# Mutating a minibinder against a BlaI/MecI/CopY family regulator

The target, a BlaI/MecI/CopY family transcriptional regulator from Oscillospiraceae: MAAEIKRLGDAELEIMQAVWGAGEAVNSAYIQAALAGKRNWSSGALGTALNRLCEKGFLACEKRGWNNFYTPLVRQSDYRQREGRTLLEKLYGNSVTGLVASLVEGQAVSEQDLRELREMLEHWGGTP

The starting design, a 74-residue minibinder: SRIADILQDALNNDDDEYAEKVLDQLSDGELDELTASVREFLAAAREAGDEDTFEADNARRLLRLIRRVRRRRA

Backbone model:
């Protein structure tokens, strides 16, 4: 599949995380409530952002009475994989160990994280 | 309905001018039916605590546009 996934701004990504987390079609009231405490959206601003996400191909909008209901058109896993590859390519020259080393040096990786990574690597292939 | 879908699309895109053009094409009876439908939605939204939503704001805008069209006809 060669579909191009457009990059989301921070506010747009927060909206998509709420929609992806719902697991079903949701209206703006649900999304507004899910984002409360994280980012305070006015109803107008959220509506505009939702329309932009539909234009970008991230959401489908279905009308139910006078409500708009939204479903994701891009899977969260696909977005994560695309963004991860882009980050790795642009900042780390496609070096996975470079990315991990950078996070360790920046103290962004806990001892628990390192233990889980070791276990995952042993599970996948078993050989250093 | 198809007319409701067209109006929703116009309102979702902040195209009040187009929404008003569509409303101008409707009979007074059709405007009465739309008004009743929108008021029913807003009443349900009040009961559910959803008065400050994008859809409720659009519904209130639609009522204002309908009132404008009716004033021109009076």
């Amino acid at each position: 599949m060669a579909a191009e996934i457009k990059r989301l701004g921070d506010a747009e990504l927060e909206i998509m995380q709420a929609v992806w987390g719902a697991g079903e079609a949701v209206n703006s009231a649900y999304i507004q409530a899910a984002l409360a405490g994280k980012r305070n959206w006015s109803s107008g601003a959220l509506g505009t952002a939702l329309n932009r996400l539909c234009e970008k191909g991230f959401l489908a909008c279905e009308k139910r009475g006078w409500n708009n209901f939204y479903t994701p058109l891009v899977r969260q896993s696909d977005y994560r994989q695309r963004e991860g590859r882009t980050l790795l390519e642009k900042l780390y020259g496609n070096s996975v160990t470079g990315l991990v080393a950078s996070l360790v040096e920046g103290q962004a990786v806990s001892e628990q994280d390192l233990r889980e990574l070791r276990e995952m690597l042993e599970h996948w292939g078993g050989t250093p | 309905s198809r007319i409701a879908d067209i109006l929703q699309d116009a309102l979702n895109n902040d195209d009040d001018e187009y929404a008003e053009k569509v409303l101008d094409q409707l009979s007074d009876g059709e405007l009465d039916e739309l008004t009743a439908s929108v008021r029913e939605f807003l009443a349900a939204a009040r009961e559910a605590g959803d008065e400050d939503t994008f859809e409720a704001d659009n519904a209130r805008r639609l009522l204002r546009l309908i009132r404008r069209v009716r004033r021109r006809r009076a």

The target's site has a helical part, including S28, A29, S43, G47 and N51, and a stretch from K63 to N68, where a loop carrying W66 links two strands. The binder meets it with helices 1, 3 and 4 and the loop before helix 4.

Every structure and binding effect here is computed, not measured. Each round puts mutations into the template, the best design so far, and is judged against it.

## The contacts around target N68

What does L11M/E55D do, with a mutation each in binder helices 1 and 4?

Prediction: affinity rises, and this variant becomes the template. The shorter D55 gives up the glutamate's hydrogen bond to target S28 and its packing on N68, but still rests on N67 and hydrogen-bonds to N68's side chain and backbone. Binder Q8 trades its bond to the target's G65 backbone for bonds to N68 and the N67 backbone. Neither leucine nor methionine at 11 makes lasting contact, so aspartate is the likelier cause, though the mutations are not tested separately.

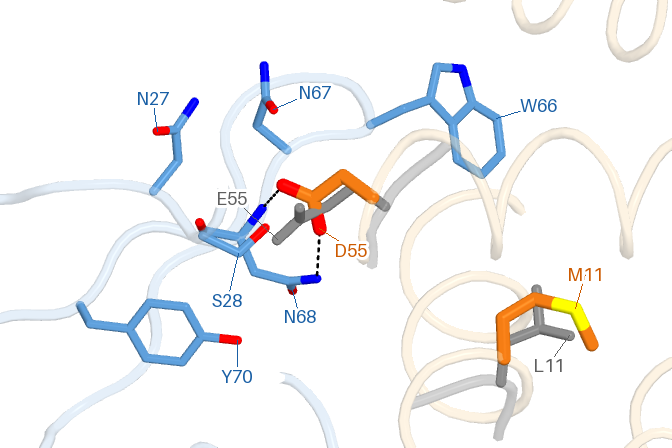
L11M/E55D near target S28, N67 and N68, with old side chains gray, new ones orange and target residues blue. Dashes in these pictures mark polar contacts in a single prediction; the discussion ignores those that don't recur across predictions.

How does the new template take Q8F/D55Q, in the same two helices?

Prediction: binding is greatly reduced, and the binder has no reliable placement. In the template, Q8 lies against target K63 and W66 and hydrogen-bonds to N68 and the backbone of W66 and N67. Phenylalanine is bulkier and cannot form those bonds, while glutamine at 55 removes the charge beside N68. Either could be responsible.

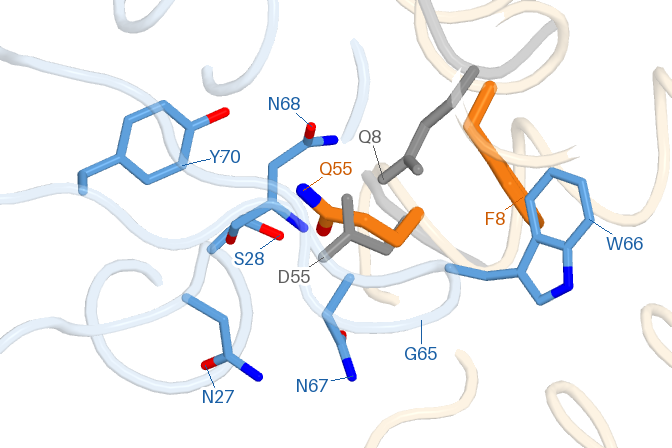
Q8F/D55Q overlaid on the template's pose, near target W66, N67 and N68.

## Facing the target's helices, and across to W66

What about T53G/F54Y, where the binder's loop enters helix 4?

Prediction: affinity falls. T53 packs against target A29, whereas glycine only grazes Q32 and S43. Y54 keeps the phenylalanine's contact with target G47, adds S43 and G44, and hydrogen-bonds to N51. Those extra contacts may not make up for a looser loop, but the blame cannot be assigned.

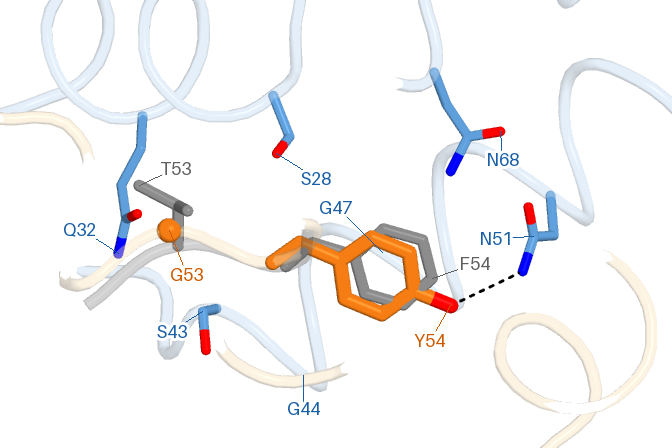
T53G/F54Y with target Q32, S43, G47 and N51.

How does T53Q fare alone?

Prediction: the mutation is severely damaging, leaving the bound arrangement uncertain. Threonine's short, branched side chain may fit against target A29 and steady the loop in a way that long, flexible glutamine cannot.

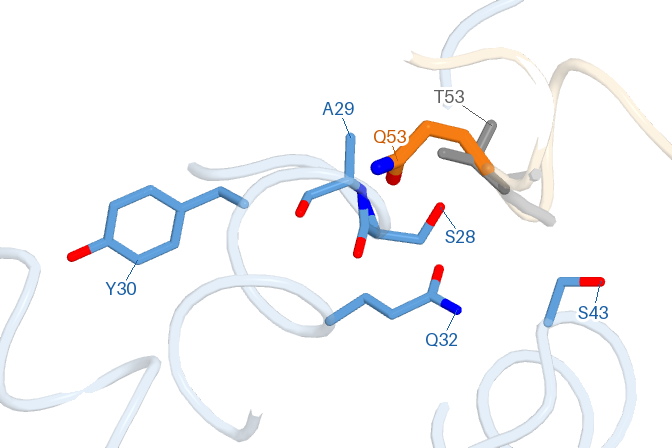
T53Q overlaid on the template's pose, near target S28, A29 and Q32.

What follows from A4M/F54S, in binder helices 1 and 4?

Prediction: affinity falls steeply, and no convincing complex emerges. In the template, A4 touches target W66 and F54 covers G47. Glycine leaves room for a ring to lie close to the helix, and serine would probably leave that space empty. A contribution from methionine is not excluded.

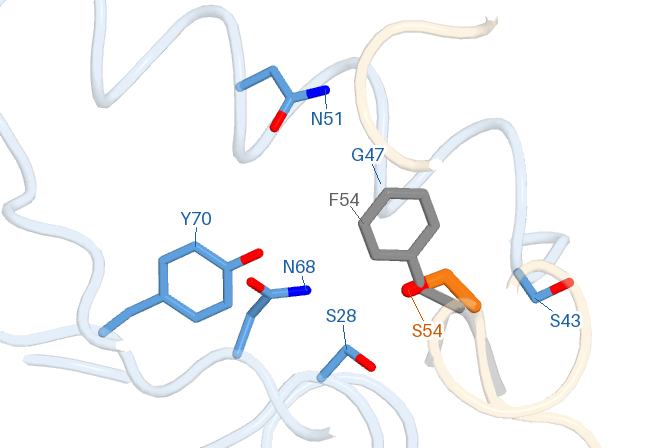
F54S overlaid on the template's pose, near target S43, G47 and N51.

What does V38T/F41Y in binder helix 3 change?

Prediction: binding is sharply reduced, with no trustworthy pose. V38 and F41 both press against target W66, and F41 also meets N67. Each mutation brings a hydroxyl into this greasy pocket, where it may be buried without a partner.

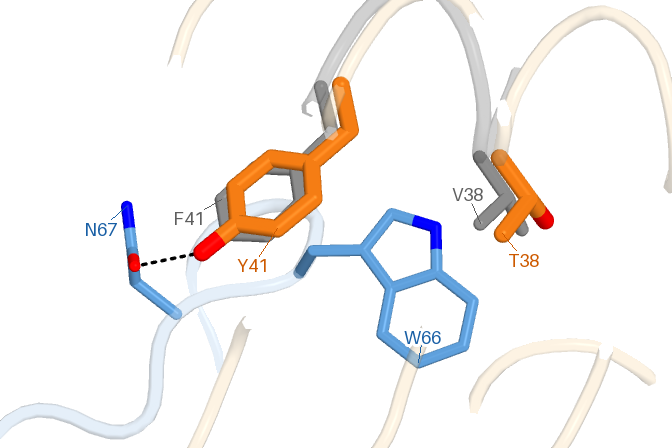
V38T/F41Y beside target W66 and N67.

How does helix 4 respond to F54W/D55A?

Prediction: the pair is highly damaging, and the binder's position becomes unclear. Tryptophan may be too large for the space over target G47, and alanine cannot reproduce the aspartate's side-chain hydrogen bonding to N68. This round cannot separate the two.

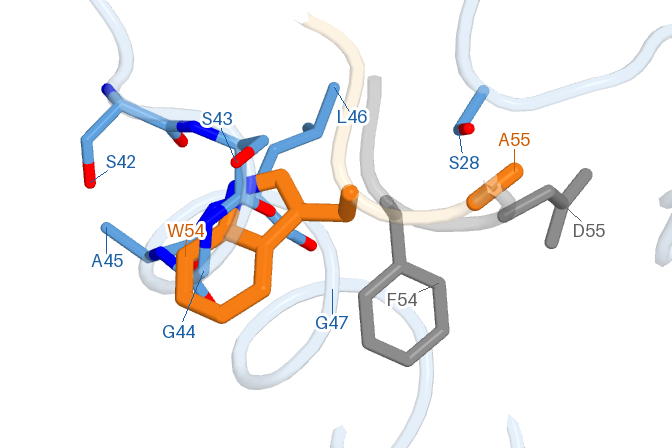
F54W/D55A overlaid on the template's pose, near target S28, S43 and G47.

## The pocket around target W66

What happens with Q8P, within binder helix 1?

Prediction: affinity drops a long way, and no dependable pose remains. Proline removes the amide that bonds to the target's W66–N68 stretch. It also lacks the backbone NH a helix needs, so it probably distorts the segment facing K63 and W66.

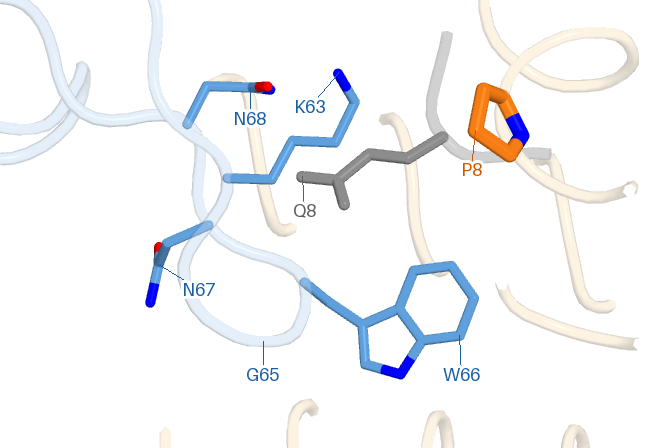
Q8P overlaid on the template's pose, near target K63, W66 and N68.

What is the effect of L34F in helix 3?

Prediction: the mutation is tolerated, without a clear gain, so the template keeps leucine. Phenylalanine packs against target W66 as leucine does, while binder Q8 loses its bond to the W66 backbone. This side of the pocket appears to accept either hydrophobic shape.

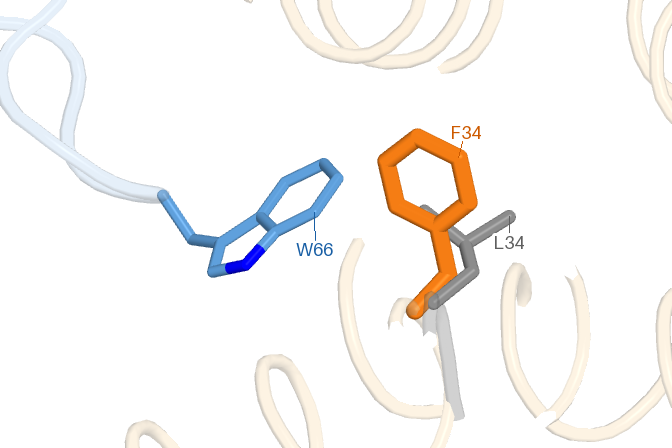
L34F beside target W66.

Back in helix 1, what does Q8L do?

Prediction: binding is essentially unchanged, and Q8 stays. Leucine gives up the glutamine's hydrogen bonds but packs on target K63, W66 and N68, and binder D9 gains packing on K63. A good nonpolar fit can apparently stand in for those bonds, which suggests that proline's problem is shape or helix disruption.

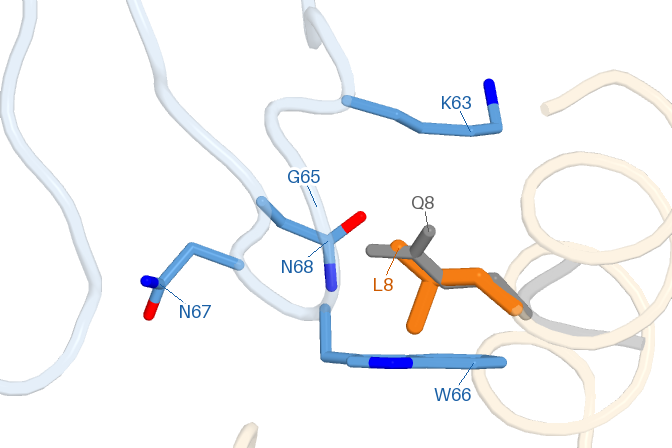
Q8L with target K63, W66 and N68.

And V38A, in helix 3?

Prediction: affinity falls. Alanine still touches target W66, but the contacts around the ring shift. Binder D55 and A59 now meet it, A4 and Q8 no longer pack on it, and Q8 loses its bond to the W66 backbone. Valine's bulk probably helps hold the tryptophan against helix 1.

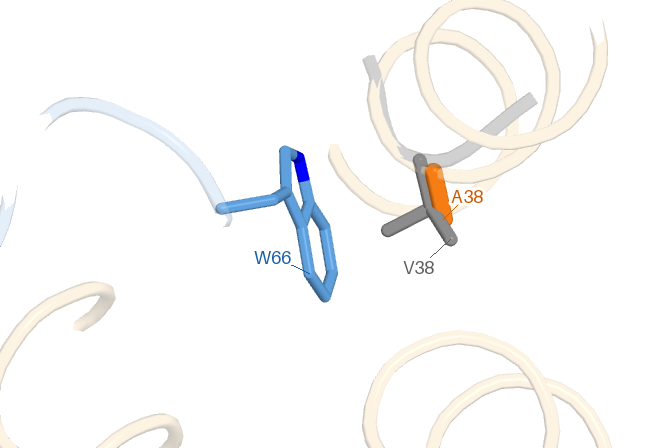
V38A beside target W66.

## Near target S43 and N51

What comes of F54L/D57E in binder helix 4?

Prediction: binding is much reduced, and the complex cannot be modelled with confidence. Leucine takes away the flat ring over target G47, while glutamate lengthens the side chain that hydrogen-bonds to S43. Both keep their broad chemical class, so geometry seems to matter for at least one.

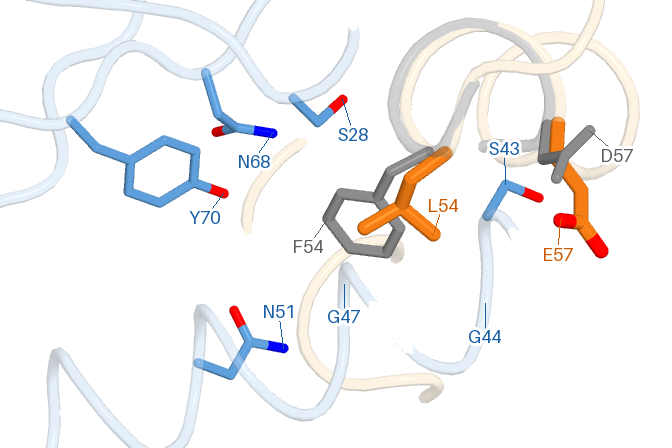
F54L/D57E overlaid on the template's pose, near target S43, G47 and N51.

What does N13Y do in helix 1?

Prediction: the mutation is advantageous, and Y13 joins L11M/E55D in the template. The asparagine only brushes target N51, whereas tyrosine packs against it. The broad ring probably extends the interface by covering a side chain that binder N12 already holds through a backbone hydrogen bond.

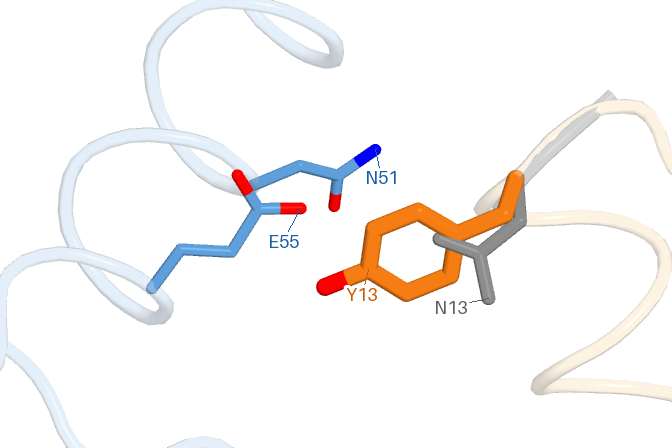
N13Y with target N51 and E55.

## Along binder helices 3, 1 and 4

How does R39E/A44E in helix 3 compare?

Prediction: affinity is about the same, and the pair is not kept. Neither position has a persistent target contact before or after, which may explain why the shift toward negative charge matters so little.

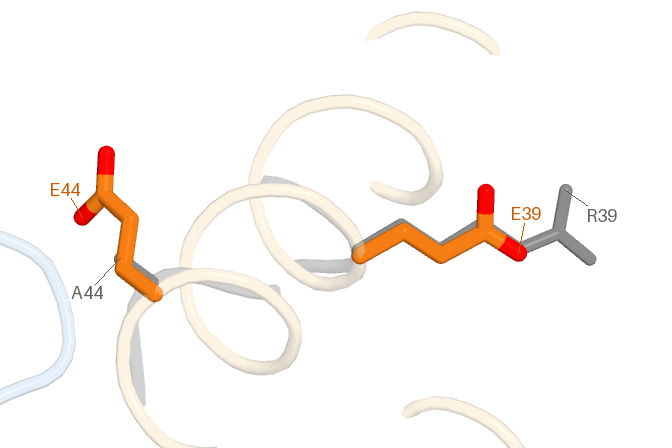
R39E/A44E, with no target residue close enough to draw.

What about A4E, near the start of helix 1?

Prediction: the mutation is tolerated but brings no clear benefit, so A4 remains. Glutamate packs against target W66 as alanine does, perhaps using its carbon chain while its charge stays in water. This position evidently need not be small.

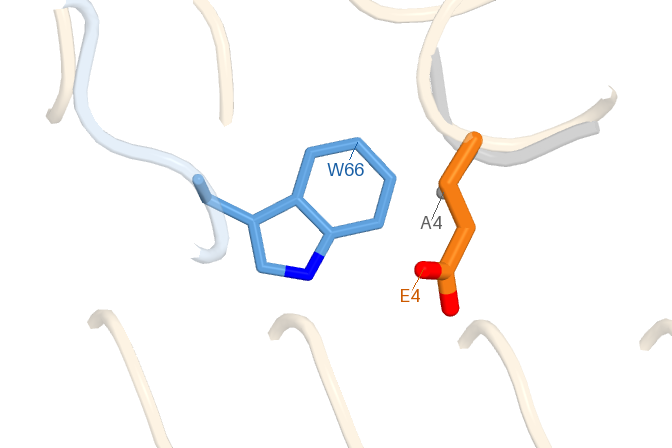
A4E beside target W66.

What does D55S do in helix 4?

Prediction: binding is heavily reduced, with no settled pose, and D55 stays. Aspartate packs on target N67 and hydrogen-bonds to N68. Serine can also hydrogen-bond, but may lack the reach or charge to do so here. This isolated mutation shows how sensitive position 55 is, in line with the paired glutamine and alanine variants.

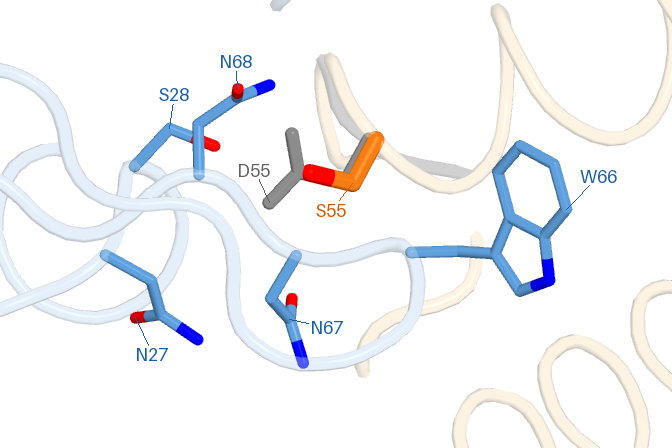
D55S overlaid on the template's pose, near target S28, N67 and N68.

## What this target wants

The best design carries L11M/N13Y/E55D. Its modelled interface is confident, and its predicted binding is greatly improved over the start.

Its sequence: SRIADILQDAMNYDDDEYAEKVLDQLSDGELDELTASVREFLAAAREAGDEDTFDADNARRLLRLIRRVRRRRA

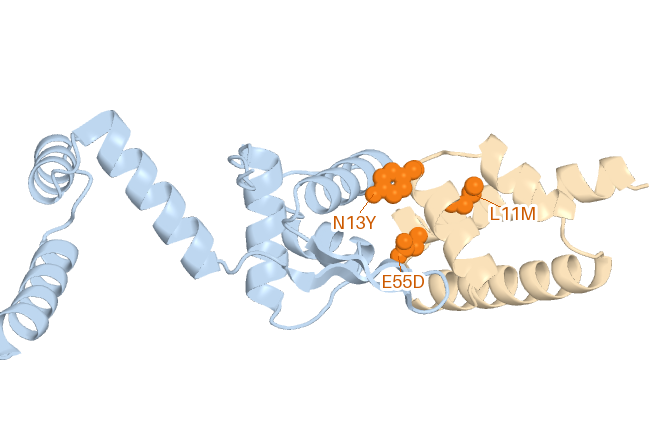
The final complex, with the target pale blue, the binder pale orange and side chains that differ from the start as orange spheres.

The predictions favor a snug hydrophobic pocket around target W66, lined by binder L34, V38, F41 and L62. Position 34 also takes phenylalanine, and position 4, nearby, takes alanine or glutamate. Shrinking V38, or adding hydroxyls at 38 and 41 together, is predicted to weaken binding.

Among the binder's polar contacts, the predictions favor an acid at 55 facing target N68, with aspartate in the best design. Position 8 accepts glutamine or leucine, but proline should be avoided. Binder D9's salt bridge to target K63 and N12's bonds to N51 and N68 persist, though neither residue is mutated here.

Against the target's helices, the predictions favor tyrosine at binder 13 on N51 and compact threonine at 53 on A29, where glutamine is a poor substitute. Binder F54 over G47 and D57 beside S43 are also best kept: every variant altering them loses predicted affinity, though always in company with another mutation.